# Mutating an antibody Fv against a flatworm esterase domain

The starting design is an antibody Fv that sits across helices and loops of an SGNH hydrolase-type esterase domain-containing protein from Platyhelminthes, with its heavy chain making most of the contacts.

Target sequence: MAADVPSQPEDPEGHGSWLSQHTRFVCQAKEREPDVLLIGDSVLSNFQHSYSYKQYIEPLHCLNFSIQNDQTQNVLWRILNGELDEIKVKVIVLAVGTHNKHSANEICAGIKKIIQVIKEKQPTAYIIVMVSQNYTTFNMYFL

Starting design: VH: EVKLQESGGGLVQPGGSLKLSCATSGFTFSYFDMYWVRQTPEKRLEWVAYINDEGDSTYYPDTVKGRFTISRDNAKNTLYLQMSRLKSEDTAMYYCARERGRGKLDYWGQGTTVTVSS VL: DIVLTQSPSSLSASLGDTITITCHASQNIGNSLSWYQQKPGNIPKLLIYKASNLQTGVPSRFSGSGSGTGFTLTISSLQPEDIATYYCQQYNTRPSTFGGGTKLEIK

The two are predicted to dock like this:
Amino acid sequence: MAADVPSQPEDPEGHGSWLSQHTRFVCQAKEREPDVLLIGDSVLSNFQHSYSYKQYIEPLHCLNFSIQNDQTQNVLWRILNGELDEIKVKVIVLAVGTHNKHSANEICAGIKKIIQVIKEKQPTAYIIVMVSQNYTTFNMYFL
Amino acid sequence: EVKLQESGGGLVQPGGSLKLSCATSGFTFSYFDMYWVRQTPEKRLEWVAYINDEGDSTYYPDTVKGRFTISRDNAKNTLYLQMSRLKSEDTAMYYCARERGRGKLDYWGQGTTVTVSS
Amino acid sequence: DIVLTQSPSSLSASLGDTITITCHASQNIGNSLSWYQQKPGNIPKLLIYKASNLQTGVPSRFSGSGSGTGFTLTISSLQPEDIATYYCQQYNTRPSTFGGGTKLEIK
Repeated sequence: MAADVPSQPEDPEGHGSWLSQHTRFVCQAKEREPDVLLIGDSVLSNFQHSYSYKQYIEPLHCLNFSIQNDQTQNVLWRILNGELDEIKVKVIVLAVGTHNKHSANEICAGIKKIIQVIKEKQPTAYIIVMVSQNYTTFNMYFL
Repeated sequence: EVKLQESGGGLVQPGGSLKLSCATSGFTFSYFDMYWVRQTPEKRLEWVAYINDEGDSTYYPDTVKGRFTISRDNAKNTLYLQMSRLKSEDTAMYYCARERGRGKLDYWGQGTTVTVSS
Repeated sequence: DIVLTQSPSSLSASLGDTITITCHASQNIGNSLSWYQQKPGNIPKLLIYKASNLQTGVPSRFSGSGSGTGFTLTISSLQPEDIATYYCQQYNTRPSTFGGGTKLEIK
């Protein structure tokens, strides 16, 4: 499961919860009118509850398409399969890679593919990328 | 057809408690953030509680923080407001409202009246 | 809290007139302002969001403008059904706050 090849995560218990969350996000994209979209893994869920998020991000009326433990290839699959098709936003915040089982170079390749798809589907959106190199540091890139 | 129906209002003494409910239908409730907004006898509109779509983020203005608790049951398509230590200033018509995005409250319920009198 | 000051507090106008209602914010709120109409005995109804965007189903005689701290609701070609109280709302900063309302009557 390469970090830059779109794929669904493994579902060993057969619950379908990941696909159900994805389906929810596709439907929400049709119904909601956010200015800011958050896409990524559980880091965004933790960030959502932080003081910094509540002070600076939440006033911007965000919609959060995060799934716990998601990897770059899983996010790539979701945005290629409807999550960005019926929505138009001003800003997209991408945070993914912390849960990948890949090298830093492989994660970077996955993130670059995700950015490419975002630029194709949301050509007028500003892209903010939060990148972790070692679980203890994050960098923000404005594109 | 989108419908929101509040219930649970009534007359209560200062210091008392009430729990309001907002039953929803005609849309997928779990997709939307929700608000409680009240209208005072002086016709002022005041936001009193916010809850996000999954129910894991809530906000209150200082006037009600610590006394009011918003919650939701997405399986039952119902929004709640638990009000405690009620004051005369809490007398109002209480509306639930759906947020589509950017604070846009596009559907409101019919309201339920809460009267706090000593 | 951000204070929204509406002006005028009440207004009387004739059918067919064009009227304006203003909303002043105590701080810069960008374009994070909505307008609501509340007809007598009814619940509030969203008219305009993002300062100038018409909500679906709202007649084009309603329009909004402004940004920062100064905002205007304009109603052209007044109709009898426009009798209502109009409220502005900011949602830039929590707690979200409302203006005091402008009562419109048709003489």

Numbering runs sequentially along each chain, without an antibody scheme, and binder residues are marked heavy or light. CDR-H1 lies against the target from Arg24 to Arg32, CDR-H3 reaches target Glu33, Asp35 and His61, and CDR-H2 and CDR-L3 both touch target Glu58. All structures and outcomes here are computed, not measured.

## Round 1: heavy Tyr31Phe

Before heavy Tyr31Phe goes on the order sheet, is it predicted to hurt binding? No, it helps, and the variant becomes the incumbent, the design on which the next mutation is made.

This CDR-H1 ring still rests against target Arg24, Cys27 and Gln28, and its backbone still hydrogen-bonds to Gln28 and Arg32. Without the hydroxyl it also meets target Glu31, which suggests a closer fit along the helix.

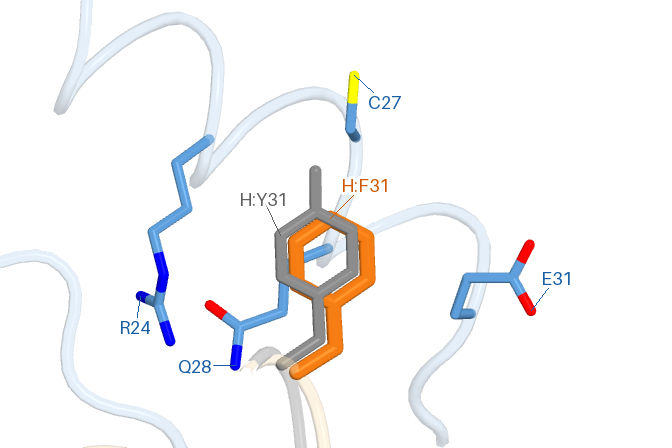
Heavy Tyr31Phe, with the old side chain gray, the new one orange, and target Arg24, Cys27, Gln28 and Glu31 blue. Only one of the repeated predictions is pictured each time, with dashes for its possible hydrogen bonds; a bond that most other predictions lack is treated as absent in the text.

## Round 2: heavy Arg100Lys

Is heavy Arg100Lys expected to bind less or more avidly than the incumbent? About equally, so arginine stays.

In CDR-H3, lysine gives up arginine's salt bridges to target Glu31 and Glu33 and its hydrogen bond to the Glu31 backbone. It keeps the packing and its own backbone bonds. A positive charge near these acids may be enough, even without direct pairing.

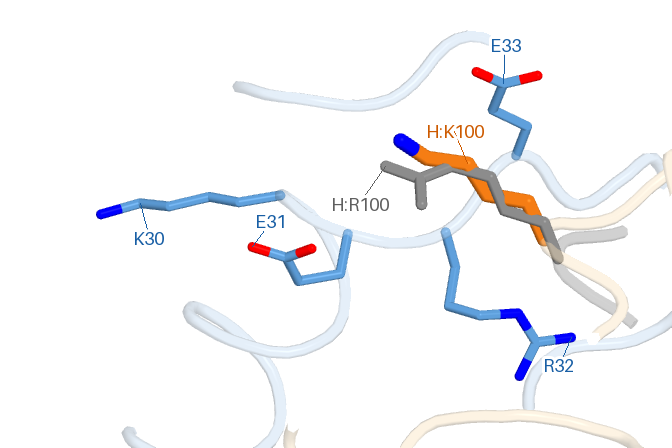
Heavy Arg100Lys beside target Lys30, Glu31, Arg32 and Glu33.

## Round 3: heavy Gly101Glu

Which direction does predicted affinity move with heavy Gly101Glu? Sharply downward, and the mutation is dropped.

This CDR-H3 glycine only grazes target Arg32 and Glu33. Glutamate presses against both and against Pro34, forming a salt bridge with Arg32. Meanwhile, heavy Asp33 loses its own bridge to that arginine, and heavy Phe31 and Asp53 lose hydrogen bonds to target Gln28. The new acid seems to compete with a better-placed partner.

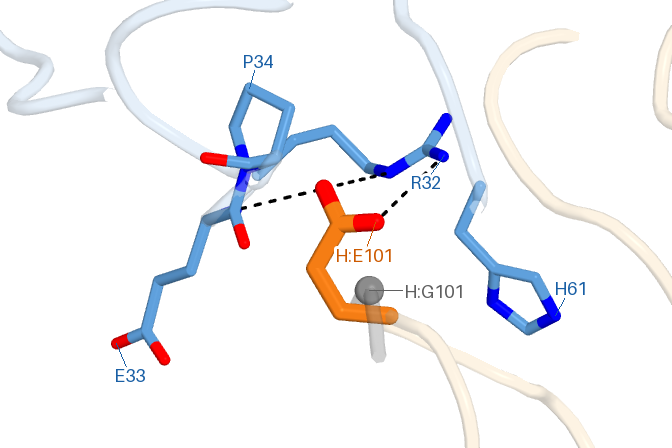
Heavy Gly101Glu with target Arg32, Glu33, Pro34 and His61.

## Round 4: heavy Phe32Trp

Before ordering heavy Phe32Trp, should we expect it to hurt binding? Yes, predicted binding suffers badly, so phenylalanine stays.

The original CDR-H1 ring lies against target Glu31 and Arg32. With tryptophan, the antibody cannot be placed reliably on the target. The larger ring may not fit, though there are no dependable contacts to show this.

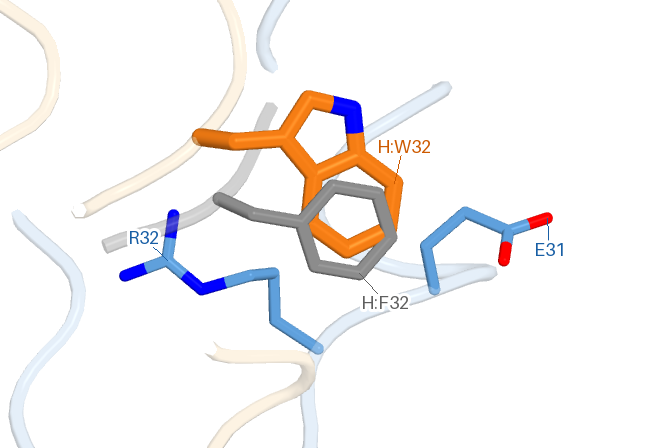
Heavy Phe32Trp near target Glu31 and Arg32.

## Round 5: heavy Ser30Pro

Does heavy Ser30Pro bind less or more avidly than the incumbent in the prediction? Far less avidly, and it is set aside.

Serine's backbone hydrogen-bonds to target Arg24, whereas the proline variant has no trustworthy docked arrangement. Proline restricts the backbone and lacks an amide hydrogen, so it may distort CDR-H1.

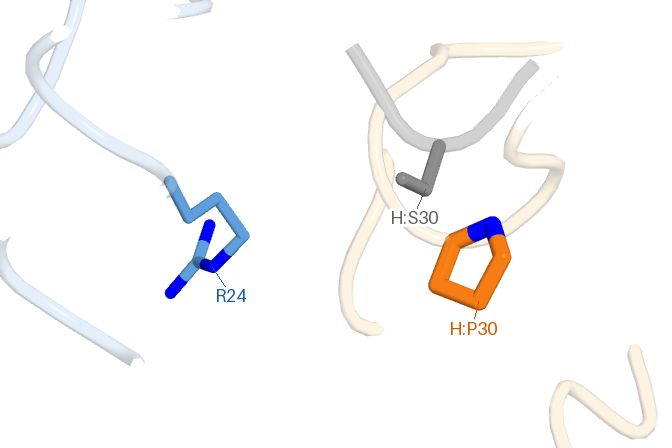
Heavy Ser30Pro next to target Arg24.

## Round 6: heavy Asp56Gly

Which way does computed affinity move with heavy Asp56Gly? Essentially nowhere, and the incumbent stands.

In the incumbent, this CDR-H2 aspartate has no lasting contact with the target, and glycine makes none either. That probably explains why the side chain can go at little cost.

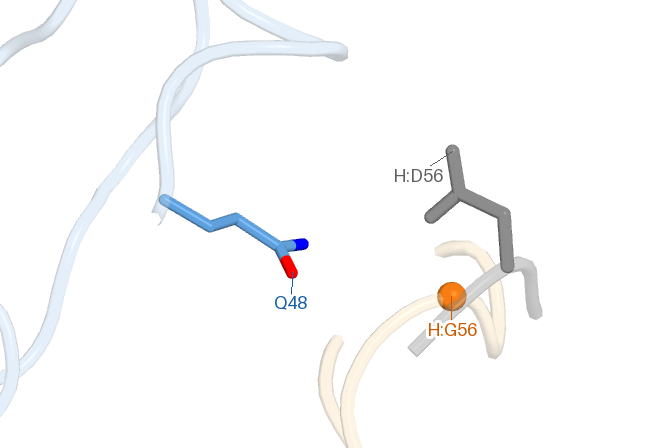
Heavy Asp56Gly shown with target Gln48.

## Round 7: light Tyr91Asn

Before light Tyr91Asn is ordered, is any harm to binding predicted? No, it is essentially neutral, and tyrosine is retained.

The CDR-L3 tyrosine hydrogen-bonds to target His61 through its backbone. Asparagine only brushes that histidine, and heavy Arg102 stops resting on target Glu33. Neither contact appears to matter much here.

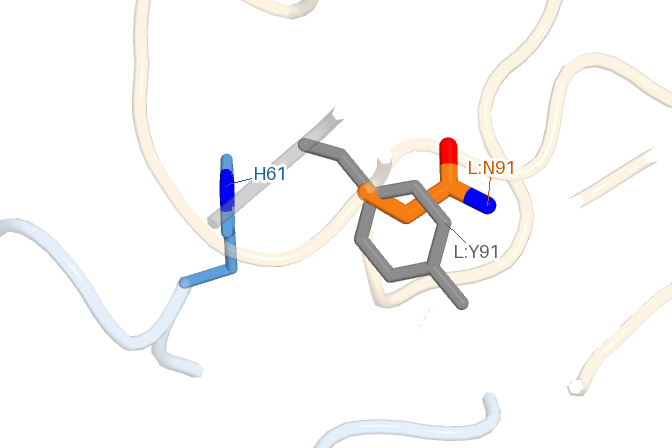
Light Tyr91Asn beside target His61.

## Round 8: heavy Tyr35Thr

Should we expect heavy Tyr35Thr to bind less or more avidly than the incumbent? Much less avidly, so it is discarded.

This CDR-H1 tyrosine hardly reaches target His61, yet threonine leaves the antibody's placement uncertain. Target contacts do not explain the loss. The ring may instead support the surrounding binder loops.

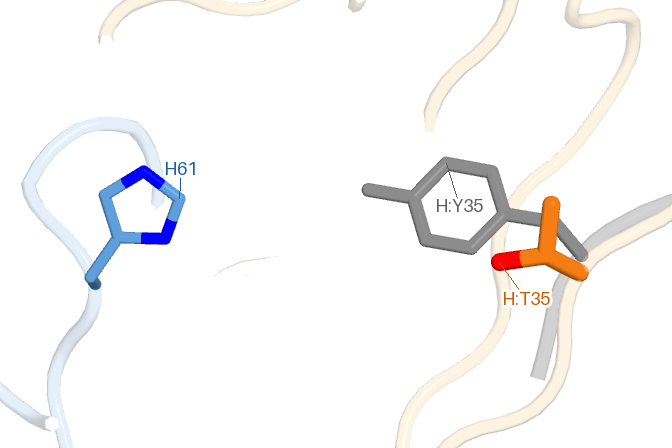
Heavy Tyr35Thr with target His61.

## Round 9: heavy Arg102Leu

Where does heavy Arg102Leu take the modelled affinity? Downward, so arginine remains.

The CDR-H3 arginine forms a salt bridge with target Asp35 and hydrogen-bonds to the backbone of Glu33 and Pro34. Leucine engages only Glu33, through packing and a backbone hydrogen bond, while heavy Arg100 loses its bridge to target Glu31. A nonpolar side chain seems a poorer match for this acidic loop.

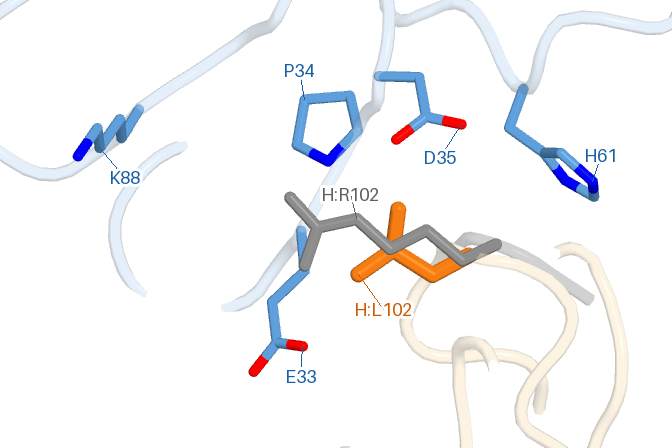
Heavy Arg102Leu among target Glu33, Pro34, Asp35, His61 and Lys88.

## Round 10: heavy Gly103Ala

Before heavy Gly103Ala joins an order, does it hurt predicted binding? Yes, binding suffers in the prediction, and glycine is kept.

Both residues merely skim target His61, although light Arg94 loses a hydrogen bond to the backbone of target Glu58. The local contacts offer little explanation. Perhaps CDR-H3 needs glycine's flexibility here.

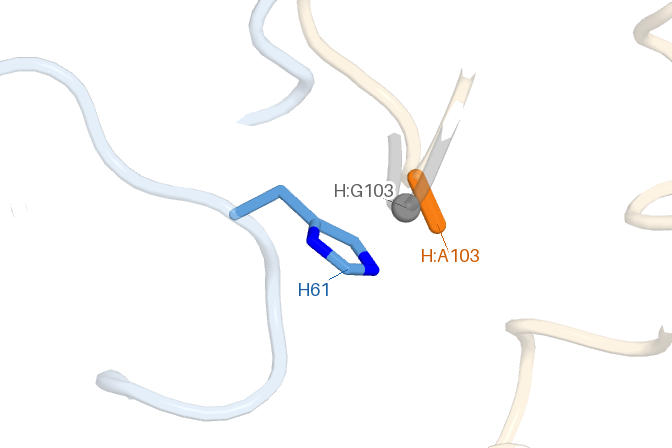
Heavy Gly103Ala near target His61.

## Round 11: heavy Arg100Gln

Is heavy Arg100Gln predicted to bind less or more avidly than the incumbent? Far less avidly, and it goes no further.

Arginine pairs with target Glu31 and Glu33, but neutral glutamine yields no convincing complex. Since lysine is tolerated, the missing positive charge is the likely cause.

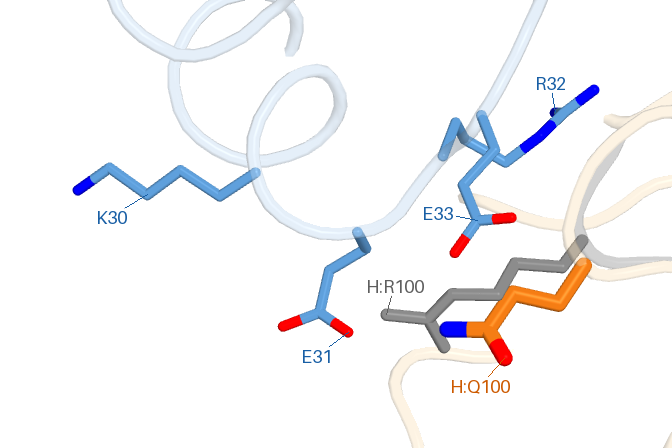
Heavy Arg100Gln laid onto the earlier design's pose, with target Lys30, Glu31, Arg32 and Glu33.

## Round 12: heavy Asp53Tyr

Which direction does predicted affinity move with heavy Asp53Tyr? Sharply upward, making this variant the incumbent.

The CDR-H2 aspartate has a salt bridge to target Arg24 and a hydrogen bond to Gln28. Tyrosine instead lies against target Gln28 and Leu63 and hydrogen-bonds to the Asn64 backbone. Light Arg94 also gains contact with target Pro59.

Spanning helix and strand with a large ring apparently outweighs the losses. These include the backbone bonds from heavy Ser30 to target Arg24 and from light Tyr91 to target His61.

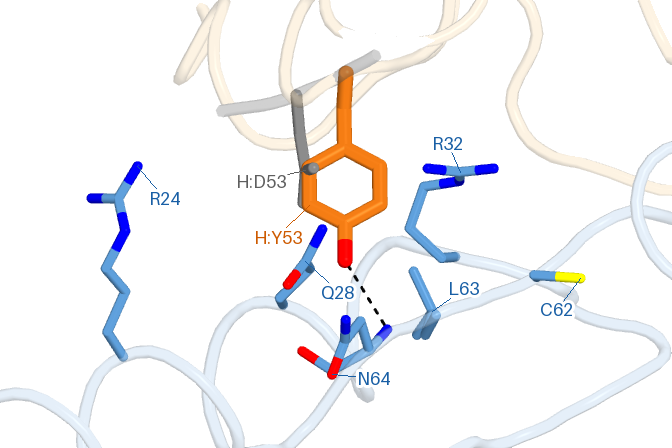
Heavy Asp53Tyr among target Arg24, Gln28, Leu63 and Asn64.

## Round 13: heavy Glu99Leu

Before we order heavy Glu99Leu, is it expected to hurt binding? No, it helps, and it is carried into the incumbent.

This CDR-H3 glutamate both touches and hydrogen-bonds to target His61, while leucine keeps only the packing. Heavy Arg100 gains a backbone bond to that histidine, heavy Tyr50 meets target Glu58, and heavy Arg102 trades bonds to the backbone of target Pro34 and Lys88 for contact with Leu60. Removing the charge may let the loop settle more favorably around the histidine.

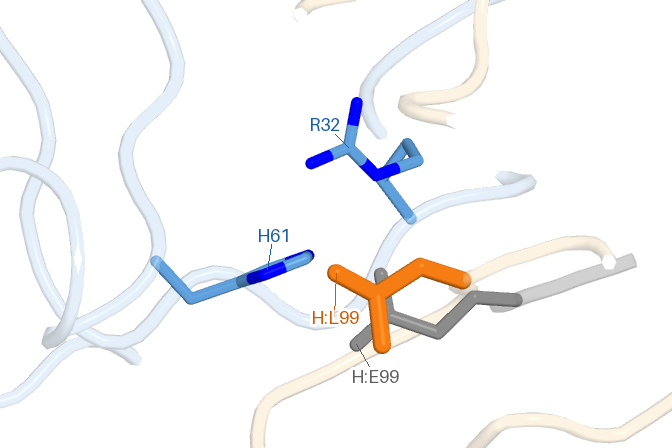
Heavy Glu99Leu beside target Arg32 and His61.

## Round 14: heavy Asp33Asn

As modelled, does heavy Asp33Asn bind less or more avidly than the incumbent? Much less avidly, so aspartate stays.

The salt bridge from CDR-H1 to target Arg32 disappears, and asparagine finds no stable partner. The antibody shifts, losing contacts from heavy Tyr53, Ser57 and Arg100 to target Gln28, Glu58 and His61, respectively. Because aspartate and asparagine are similar in size, the charge probably anchors the pose.

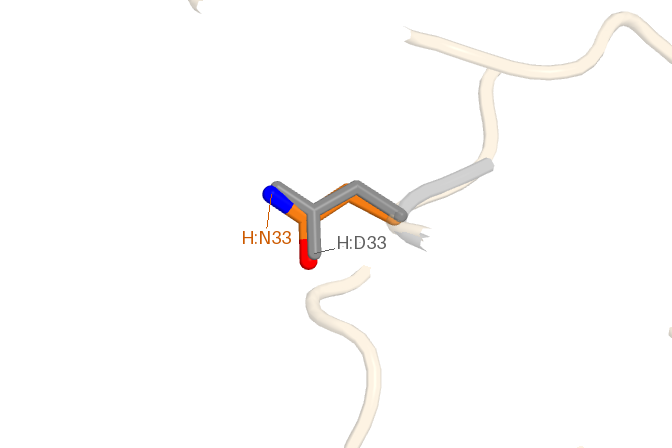
Heavy Asp33Asn, with the old binder laid onto the new pose and no target residue close enough to draw.

## Round 15: heavy Arg100Phe

Which way does computed affinity go with heavy Arg100Phe? Steeply downward, leaving the incumbent unchanged.

Arginine forms a salt bridge with target Glu33 and hydrogen-bonds to the Glu31 backbone. A phenyl ring can do neither, and no reliable bound structure emerges. As with glutamine, the lost charge is a plausible cause.

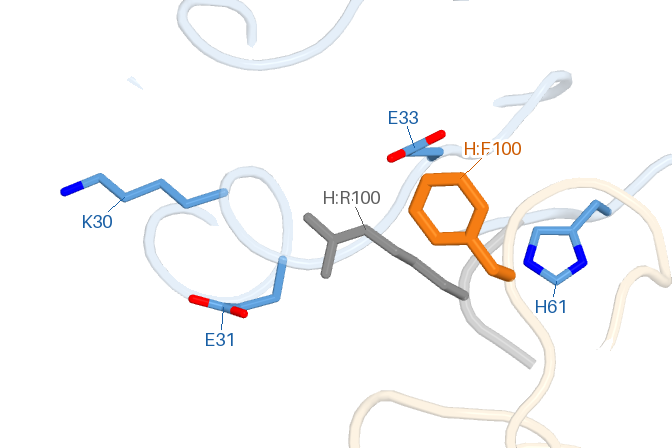
Heavy Arg100Phe laid onto the earlier design's pose, with target Lys30, Glu31, Glu33 and His61.

## Heavy Tyr31Phe, Asp53Tyr and Glu99Leu together

The best design overall carries these three mutations and is predicted to bind far better than the start.

Final design: VH: EVKLQESGGGLVQPGGSLKLSCATSGFTFSFFDMYWVRQTPEKRLEWVAYINYEGDSTYYPDTVKGRFTISRDNAKNTLYLQMSRLKSEDTAMYYCARLRGRGKLDYWGQGTTVTVSS VL: DIVLTQSPSSLSASLGDTITITCHASQNIGNSLSWYQQKPGNIPKLLIYKASNLQTGVPSRFSGSGSGTGFTLTISSLQPEDIATYYCQQYNTRPSTFGGGTKLEIK

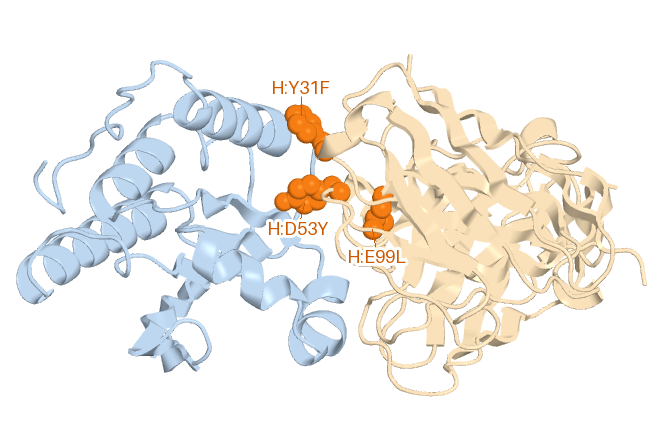
The final complex, with the target pale blue, the binder pale orange, and heavy Phe31, Tyr53 and Leu99 as orange spheres.

## What this target wants

The predictions favor matched charges along the target's Arg32 to Asp35 loop. Heavy 33 needs an acid facing target Arg32, and heavy 100 needs arginine or lysine near target Glu33. Arginine also beats leucine at heavy 102, although it ends up beside target Pro59 to His61. Heavy Lys104 and light Lys50 and Arg94 form salt bridges with target Glu33, Asp35 and Glu58, respectively, but no round tests them.

Around these charges, the predictions favor close packing: phenylalanine at heavy 31 and 32 by target Glu31, tyrosine at heavy 53 reaching target Leu63 and Asn64, and leucine at heavy 99 against target His61. Heavy 56 and light 91 tolerate the mutations tried.

They disfavor neutralizing heavy 33 or 100, adding a rival acid at heavy 101, placing proline at heavy 30, enlarging heavy Phe32 or Gly103, and shrinking heavy Tyr35.